The target is a DUF3892 domain-containing protein from Clostridiaceae, possibly a single domain of it. Our binder, an antibody Fv, meets it at a site made of strands, loops and a little helix.

Target sequence: MHRITGVKHDEKGEIVAYRLDNGQVVSKEEGIRLASEGQIEGVRVGTSKKGEKYLRSLPDGKDENNLDNLPEIQ

Starting design: VH: EVQLVQSGAEVKKPGSSVKVSCKASGGNFEKHDISWVRQAPGQGLEWMGGIIVFEGTANYAQKFQGRVTITADESTSTAYMELSSLRSEDTAVYYCARQGKGSLGIDSWGQGTLVTVSS VL: NFMLTQPHSVSESPGKTVTISCTRSSGSIGSNSVYWYQQRPGSAPTTVIYRDNKRPSGVPDRFSGSIDSSSNSASLTISGLKTEDEADYYCQSGDDYKFIAVFGGGTKLTVL

All structures and binding effects here are computed predictions, not experimental findings. Antibody residues are marked HC (heavy chain) or LC (light chain), and unmarked residues belong to the target. Numbering runs sequentially along each chain and follows no antibody scheme.

On one side of the site, the strands present R44, Y54 and R56, with K49 in a loop nearby. On the other, L58 and P59 lead into an acidic stretch containing D60, D63 and D68. We build each variant on the running best, beginning with the starting design.

## Variant 1

We begin with HC V53E/K101Y. HC V53 only grazes K49, while HC K101 rests against D68. The predicted stability of the complex is about unchanged, so we keep the starting design.

HC E53 forms a salt bridge with K49, but HC Y101 merely brushes N65, the pose shifts, and LC R51 loses its salt bridge to D63. The gains and losses may simply cancel.

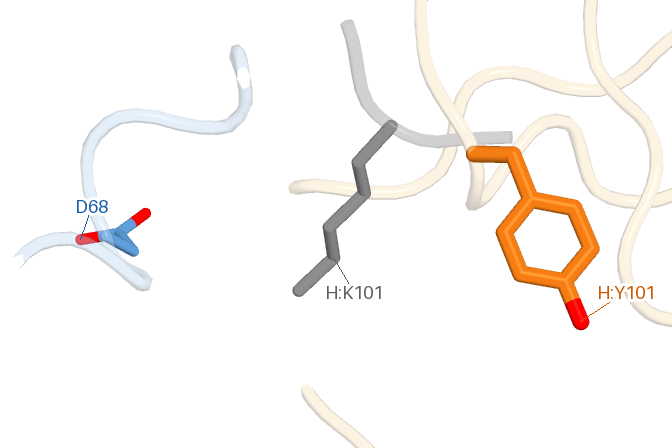
HC K101Y near D68, with the old side chain in gray, the new one in orange and the target's residues in blue. Here and below, any dashes link polar atoms that lie close in one sampled model; the text goes by what most predictions agree on, which may be fewer bonds.

## Variant 2

Next we combine HC I52T with LC S33I/D96N. HC I52 lies against R56, LC S33 skims D60 and G61, and LC D96 sits on P59, near the like charge of D60.

This is predicted to destabilize the complex severely. No reliable pose emerges, so we cannot trace the cause, though threonine offers R56 less nonpolar surface.

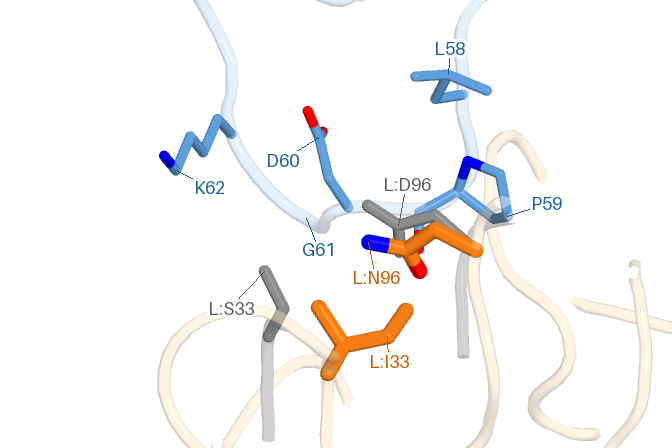
LC S33I/D96N beside the target loop from L58 to K62.

## Variant 3

Now consider HC D33S/G102N. HC D33 forms a salt bridge with R56, and HC G102 lightly contacts L58 through G61, plus N66.

The prediction is a strongly destabilized complex, with no dependable pose. Serine cannot supply the charge that pairs with R56, and asparagine may crowd the loop; either could be responsible.

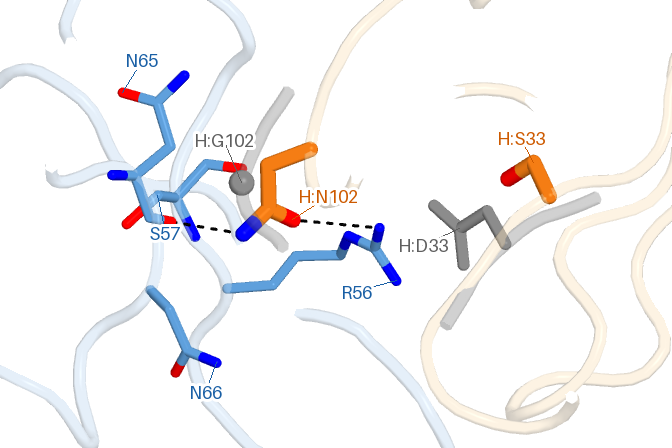
HC D33S/G102N with target residues R56, S57, N65 and N66.

## Variant 4

Here HC I52Q changes the side chain lying against R56, and LC F99L changes one with no consistent target contact.

The pair is predicted to destabilize the complex, and the pose is uncertain. One possibility is that polar glutamine covers the hydrocarbon stem of R56 less well than isoleucine does.

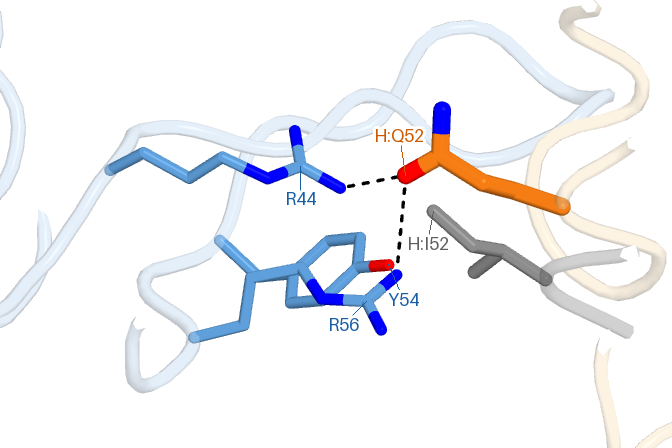
HC I52Q among target residues R44, Y54 and R56.

## Variant 5

This variant joins HC F54L/E55Y to LC F99W. HC F54 leans on S48 and Y54 and shares a backbone hydrogen bond with K49. HC E55 pairs with R44, contacts T47 and Y54, and hydrogen-bonds to Y54. LC F99 has no regular partner.

Together, the mutations are predicted to destabilize the complex greatly. We have no trustworthy pose, but removing both a ring and a charge that engage the strands is a plausible cause.

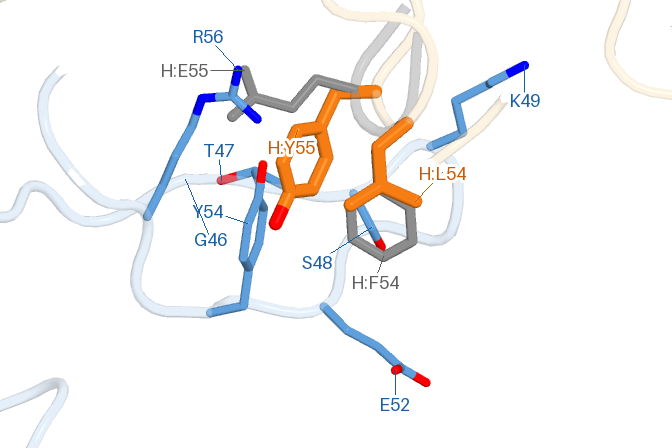
HC F54L/E55Y laid onto the earlier design's pose, near T47, S48, K49 and Y54.

## Variant 6

What about HC S103I with LC D96L? HC S103 just reaches P59, and LC D96 rests on that proline, close to D60.

These mutations are predicted to destabilize the complex, leaving the pose unresolved. Any relief from removing the acid near D60 is apparently outweighed, perhaps by a poor fit of the new hydrophobic groups.

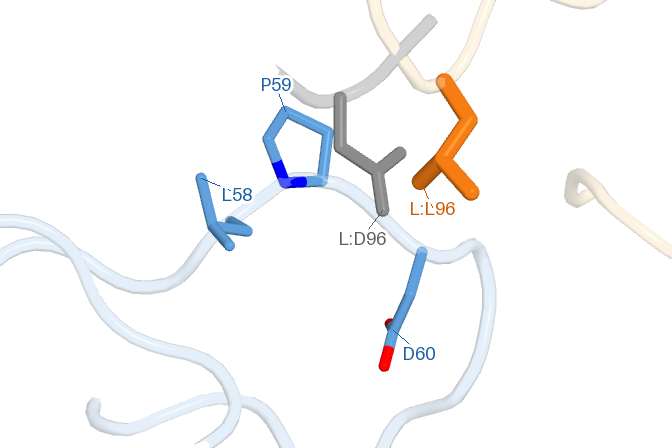
LC D96L beside L58, P59 and D60.

## Variant 7

We now take HC E55Q with LC G30Y. HC E55 engages R44, T47 and Y54, whereas LC G30 makes no lasting contact.

A large destabilization is predicted, with no settled pose. Glutamine keeps the shape of glutamate but lacks its charge, which points toward the R44 salt bridge, although the new tyrosine could also contribute.

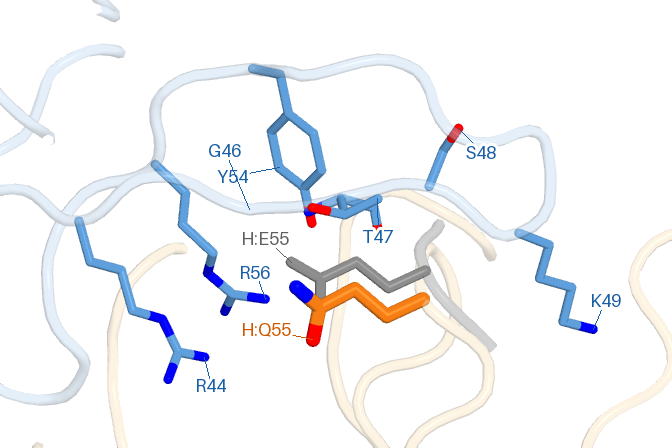
HC E55Q with target residues R44, T47, Y54 and R56.

## Variant 8

LC G30D/K54R/D96Q alters only the light chain. LC G30 has no steady partner, LC K54 pairs with D63, and LC D96 lies on P59 near D60.

This combination is predicted to stabilize the complex, and it becomes the running best. LC Q96 nestles against L58, P59 and D60 and hydrogen-bonds to the D60 backbone. LC R54 keeps the salt bridge, and LC D30 stays unengaged. Trading charge repulsion for a hydrogen bond is a likely explanation, but the mutations are not tested separately.

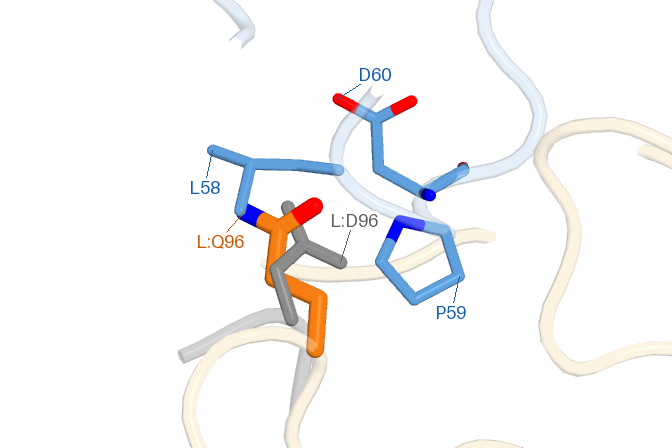
LC D96Q alongside L58, P59 and D60.

## Variant 9

On that background we try HC G102A with LC S33R. In the running best, the HC G102 backbone hydrogen-bonds to that of G61, and LC S33 bonds to the D60 backbone.

The pair is predicted to stabilize the complex further, so we carry both forward. HC A102 now makes its backbone bond with D60, while LC R33 lies against D60 and bonds to the backbones of D60 and G61. HC L104 and LC N32 also gain hydrogen bonds to D60, although some packing is lost, including HC I52 on R56. The two mutations seem to organize a richer network around this acidic loop.

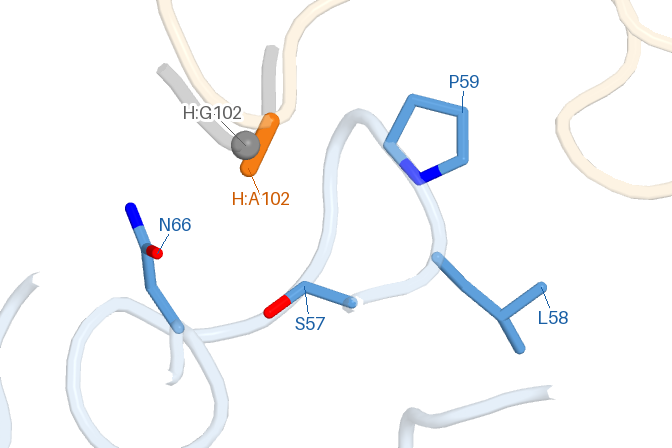
HC G102A near S57, L58, P59 and N66.

## Variant 10

HC E55Y/G56Y puts two tyrosines into CDR-H2. HC E55 holds R44 and Y54, and HC G56 sits at the edge of contact with K49.

The complex is predicted to be much less stable, and its arrangement is unclear. Loss of the salt bridge probably matters, and the adjacent rings may be hard to accommodate.

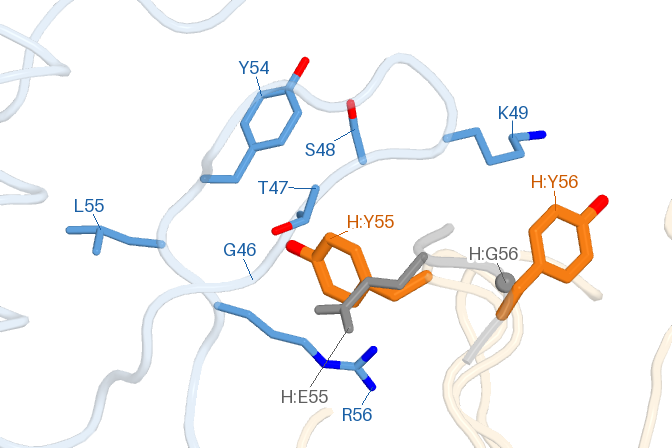
HC E55Y/G56Y by target residues T47, S48, K49 and Y54.

## Variant 11

We turn to HC I52V with LC N32R/R51K. HC I52 now only brushes R44, Y54 and R56. LC N32 hydrogen-bonds to D60, and LC R51 bonds to the G61 backbone while pairing with D63.

This set is predicted to destabilize the complex sharply. Without a credible pose we can only infer why: lysine keeps the charge, but may not span two partners as arginine's broad tip does.

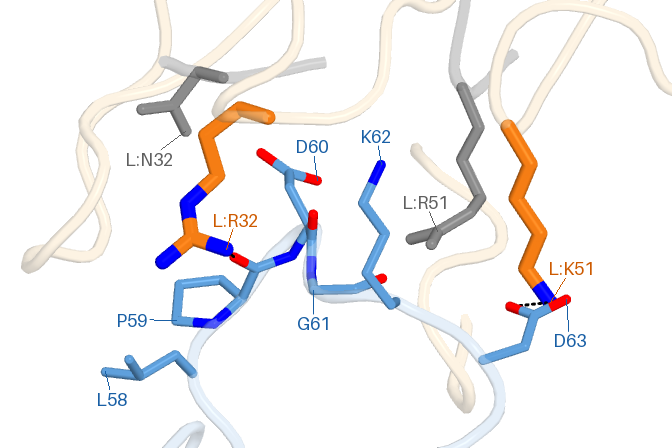
LC N32R/R51K along the target stretch from L58 to D63.

## Variant 12

HC E55L with LC R51Y changes both sides of the site, replacing the acid that meets R44 and Y54 and the arginine that meets G61 and D63.

The predicted destabilization is large, and no clear pose results. Neither replacement can form a salt bridge, so both anchors are presumably compromised.

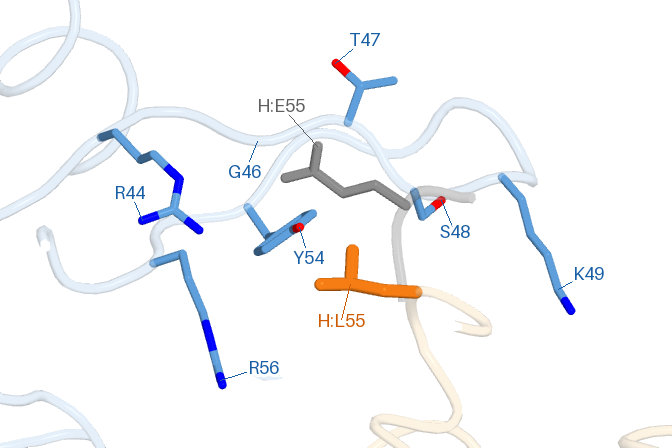
HC E55L near R44, T47, Y54 and R56.

## Variant 13

Next come HC D33N/L104G and LC R33Q. HC D33 pairs with R56. HC L104 covers P59 and D60 and makes a backbone hydrogen bond to D60, while LC R33 bonds to the backbones of D60 and G61.

These changes are predicted to destabilize the complex heavily. The pose is indeterminate, and the cost could come from either lost charge or from the missing leucine side chain.

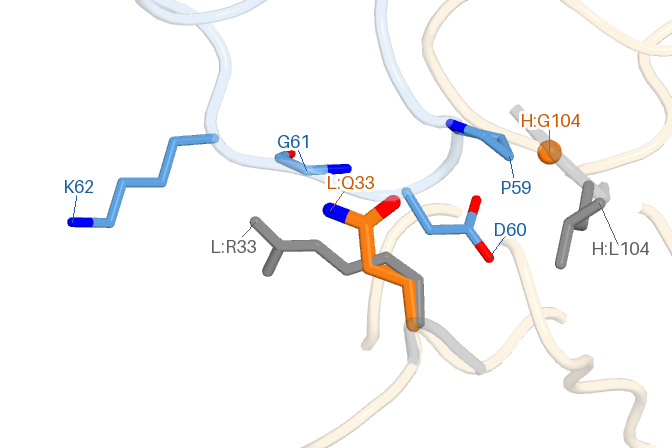
HC L104G and LC R33Q laid onto the earlier design's pose, beside P59 through K62.

## Variant 14

Now we pair HC F54I with LC Q96S. The HC F54 ring contacts S48 and Y54, and LC Q96 currently rests on P59.

The variant is predicted to destabilize the complex substantially. HC I54 keeps the backbone bond to K49 and the Y54 contact but loses S48, and framework residue HC E74 no longer lies against K49. LC S96 still meets P59. A flat ring may fit the strand better than branched isoleucine, though these modest changes hardly explain so large an effect.

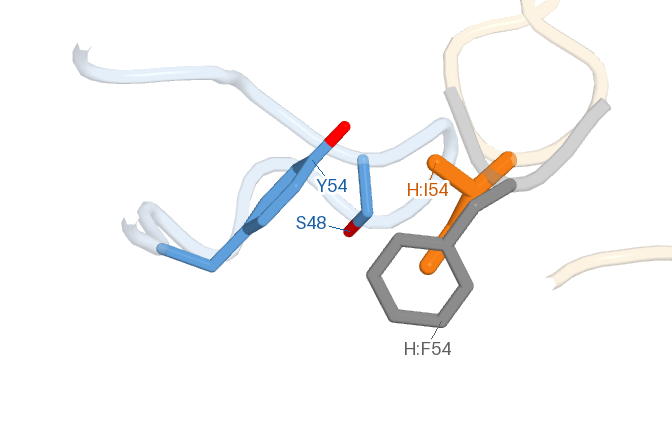
HC F54I next to S48 and Y54.

## Variant 15

In LC R51S/Q96V, we replace the arginine spanning G61 and D63 and the glutamine on P59.

A far less stable complex is predicted. LC V96 contacts L58 and P59, but LC S51 gives up both partners and only grazes E64. HC I52 regains R56, while HC A102 and HC L104 lose their hydrogen bonds to D60. The original light-chain residues may therefore help position the target loop for CDR-H3.

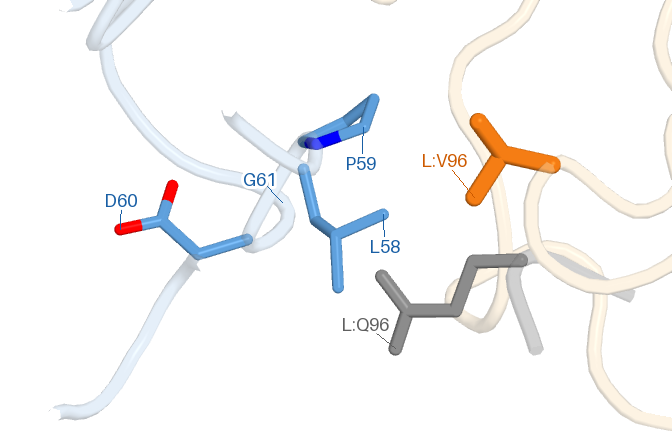
LC Q96V with L58, P59, D60 and G61.

## Variant 16

Consider HC E55R/A102M/S103T. HC E55 pairs with R44, HC A102 shares a backbone bond with D60, and HC S103 skims P59 and D60.

The trio is predicted to destabilize the complex strongly, with no convincing pose. Arginine would face the like charge of R44, and methionine may be too large for the space alanine occupies.

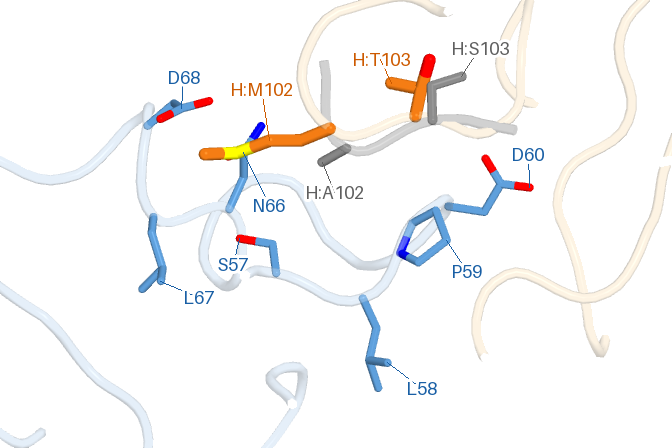
HC A102M/S103T laid onto the earlier design's pose, near S57 through D60 and N66 through D68.

## Variant 17

LC D30G/F99E restores glycine at a position without steady contact and replaces a ring that now lies against R44 and P59.

This is predicted to stabilize the complex, giving a new running best. LC E99 keeps the P59 contact and forms a salt bridge with R44, while LC G30 remains unengaged. HC I52 settles back onto R56 and LC Q96 bonds to the P59 backbone, though LC N32 loses its bond to D60. Another acid beside R44 plausibly helps, but we cannot exclude a contribution from the glycine.

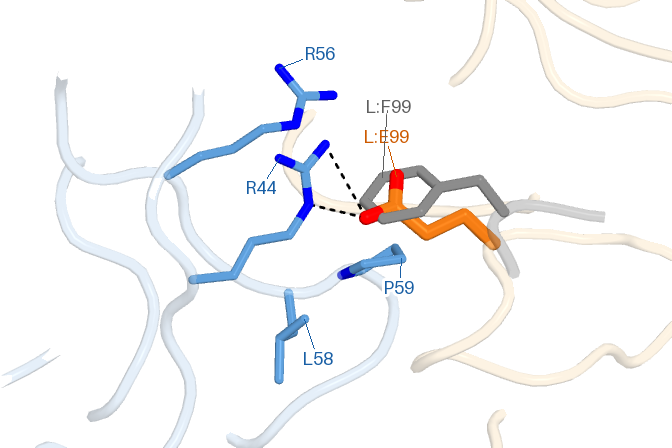
LC F99E among R44, R56, L58 and P59.

## What this target wants

Variant 17 is the overall best. It carries HC G102A and LC S33R/K54R/D96Q/F99E, and its confidently modelled complex is predicted to be far more stable than the starting one.

Final design: VH: EVQLVQSGAEVKKPGSSVKVSCKASGGNFEKHDISWVRQAPGQGLEWMGGIIVFEGTANYAQKFQGRVTITADESTSTAYMELSSLRSEDTAVYYCARQGKASLGIDSWGQGTLVTVSS VL: NFMLTQPHSVSESPGKTVTISCTRSSGSIGSNRVYWYQQRPGSAPTTVIYRDNRRPSGVPDRFSGSIDSSSNSASLTISGLKTEDEADYYCQSGDQYKEIAVFGGGTKLTVL

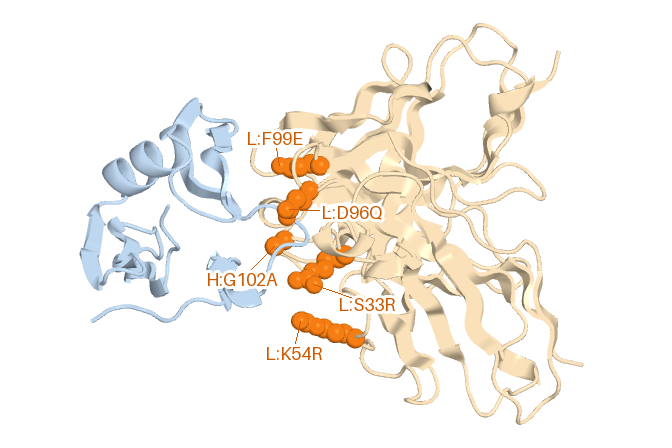
The whole final complex, with the target in pale blue, the binder in pale orange and side chains that differ from the start as orange spheres.

On the strand side, the predictions favor acids facing the target's arginines: HC D33 for R56, and HC E55 and LC E99 for R44. Beside them, they favor an aromatic ring at HC 54 and a hydrophobic isoleucine at HC 52.

Along the acidic stretch, the preferred charge reverses, with arginines at LC 33, LC 51 and LC 54 engaging the loop backbone and D63. A neutral amide at LC 96, a small alanine at HC 102 and leucine at HC 104 fit around P59 and D60, supported by LC Y35 on D60 and LC Y97 on L58.

The predictions argue against removing the charges at HC 33 or HC 55, replacing LC R51, adding bulk at HC 102, or leaving an acid at LC 96. Because every variant changes several residues, each preference is an inference, but together they favor matching the charge on each side of the site while preserving hydrogen bonds to the target loop's backbone.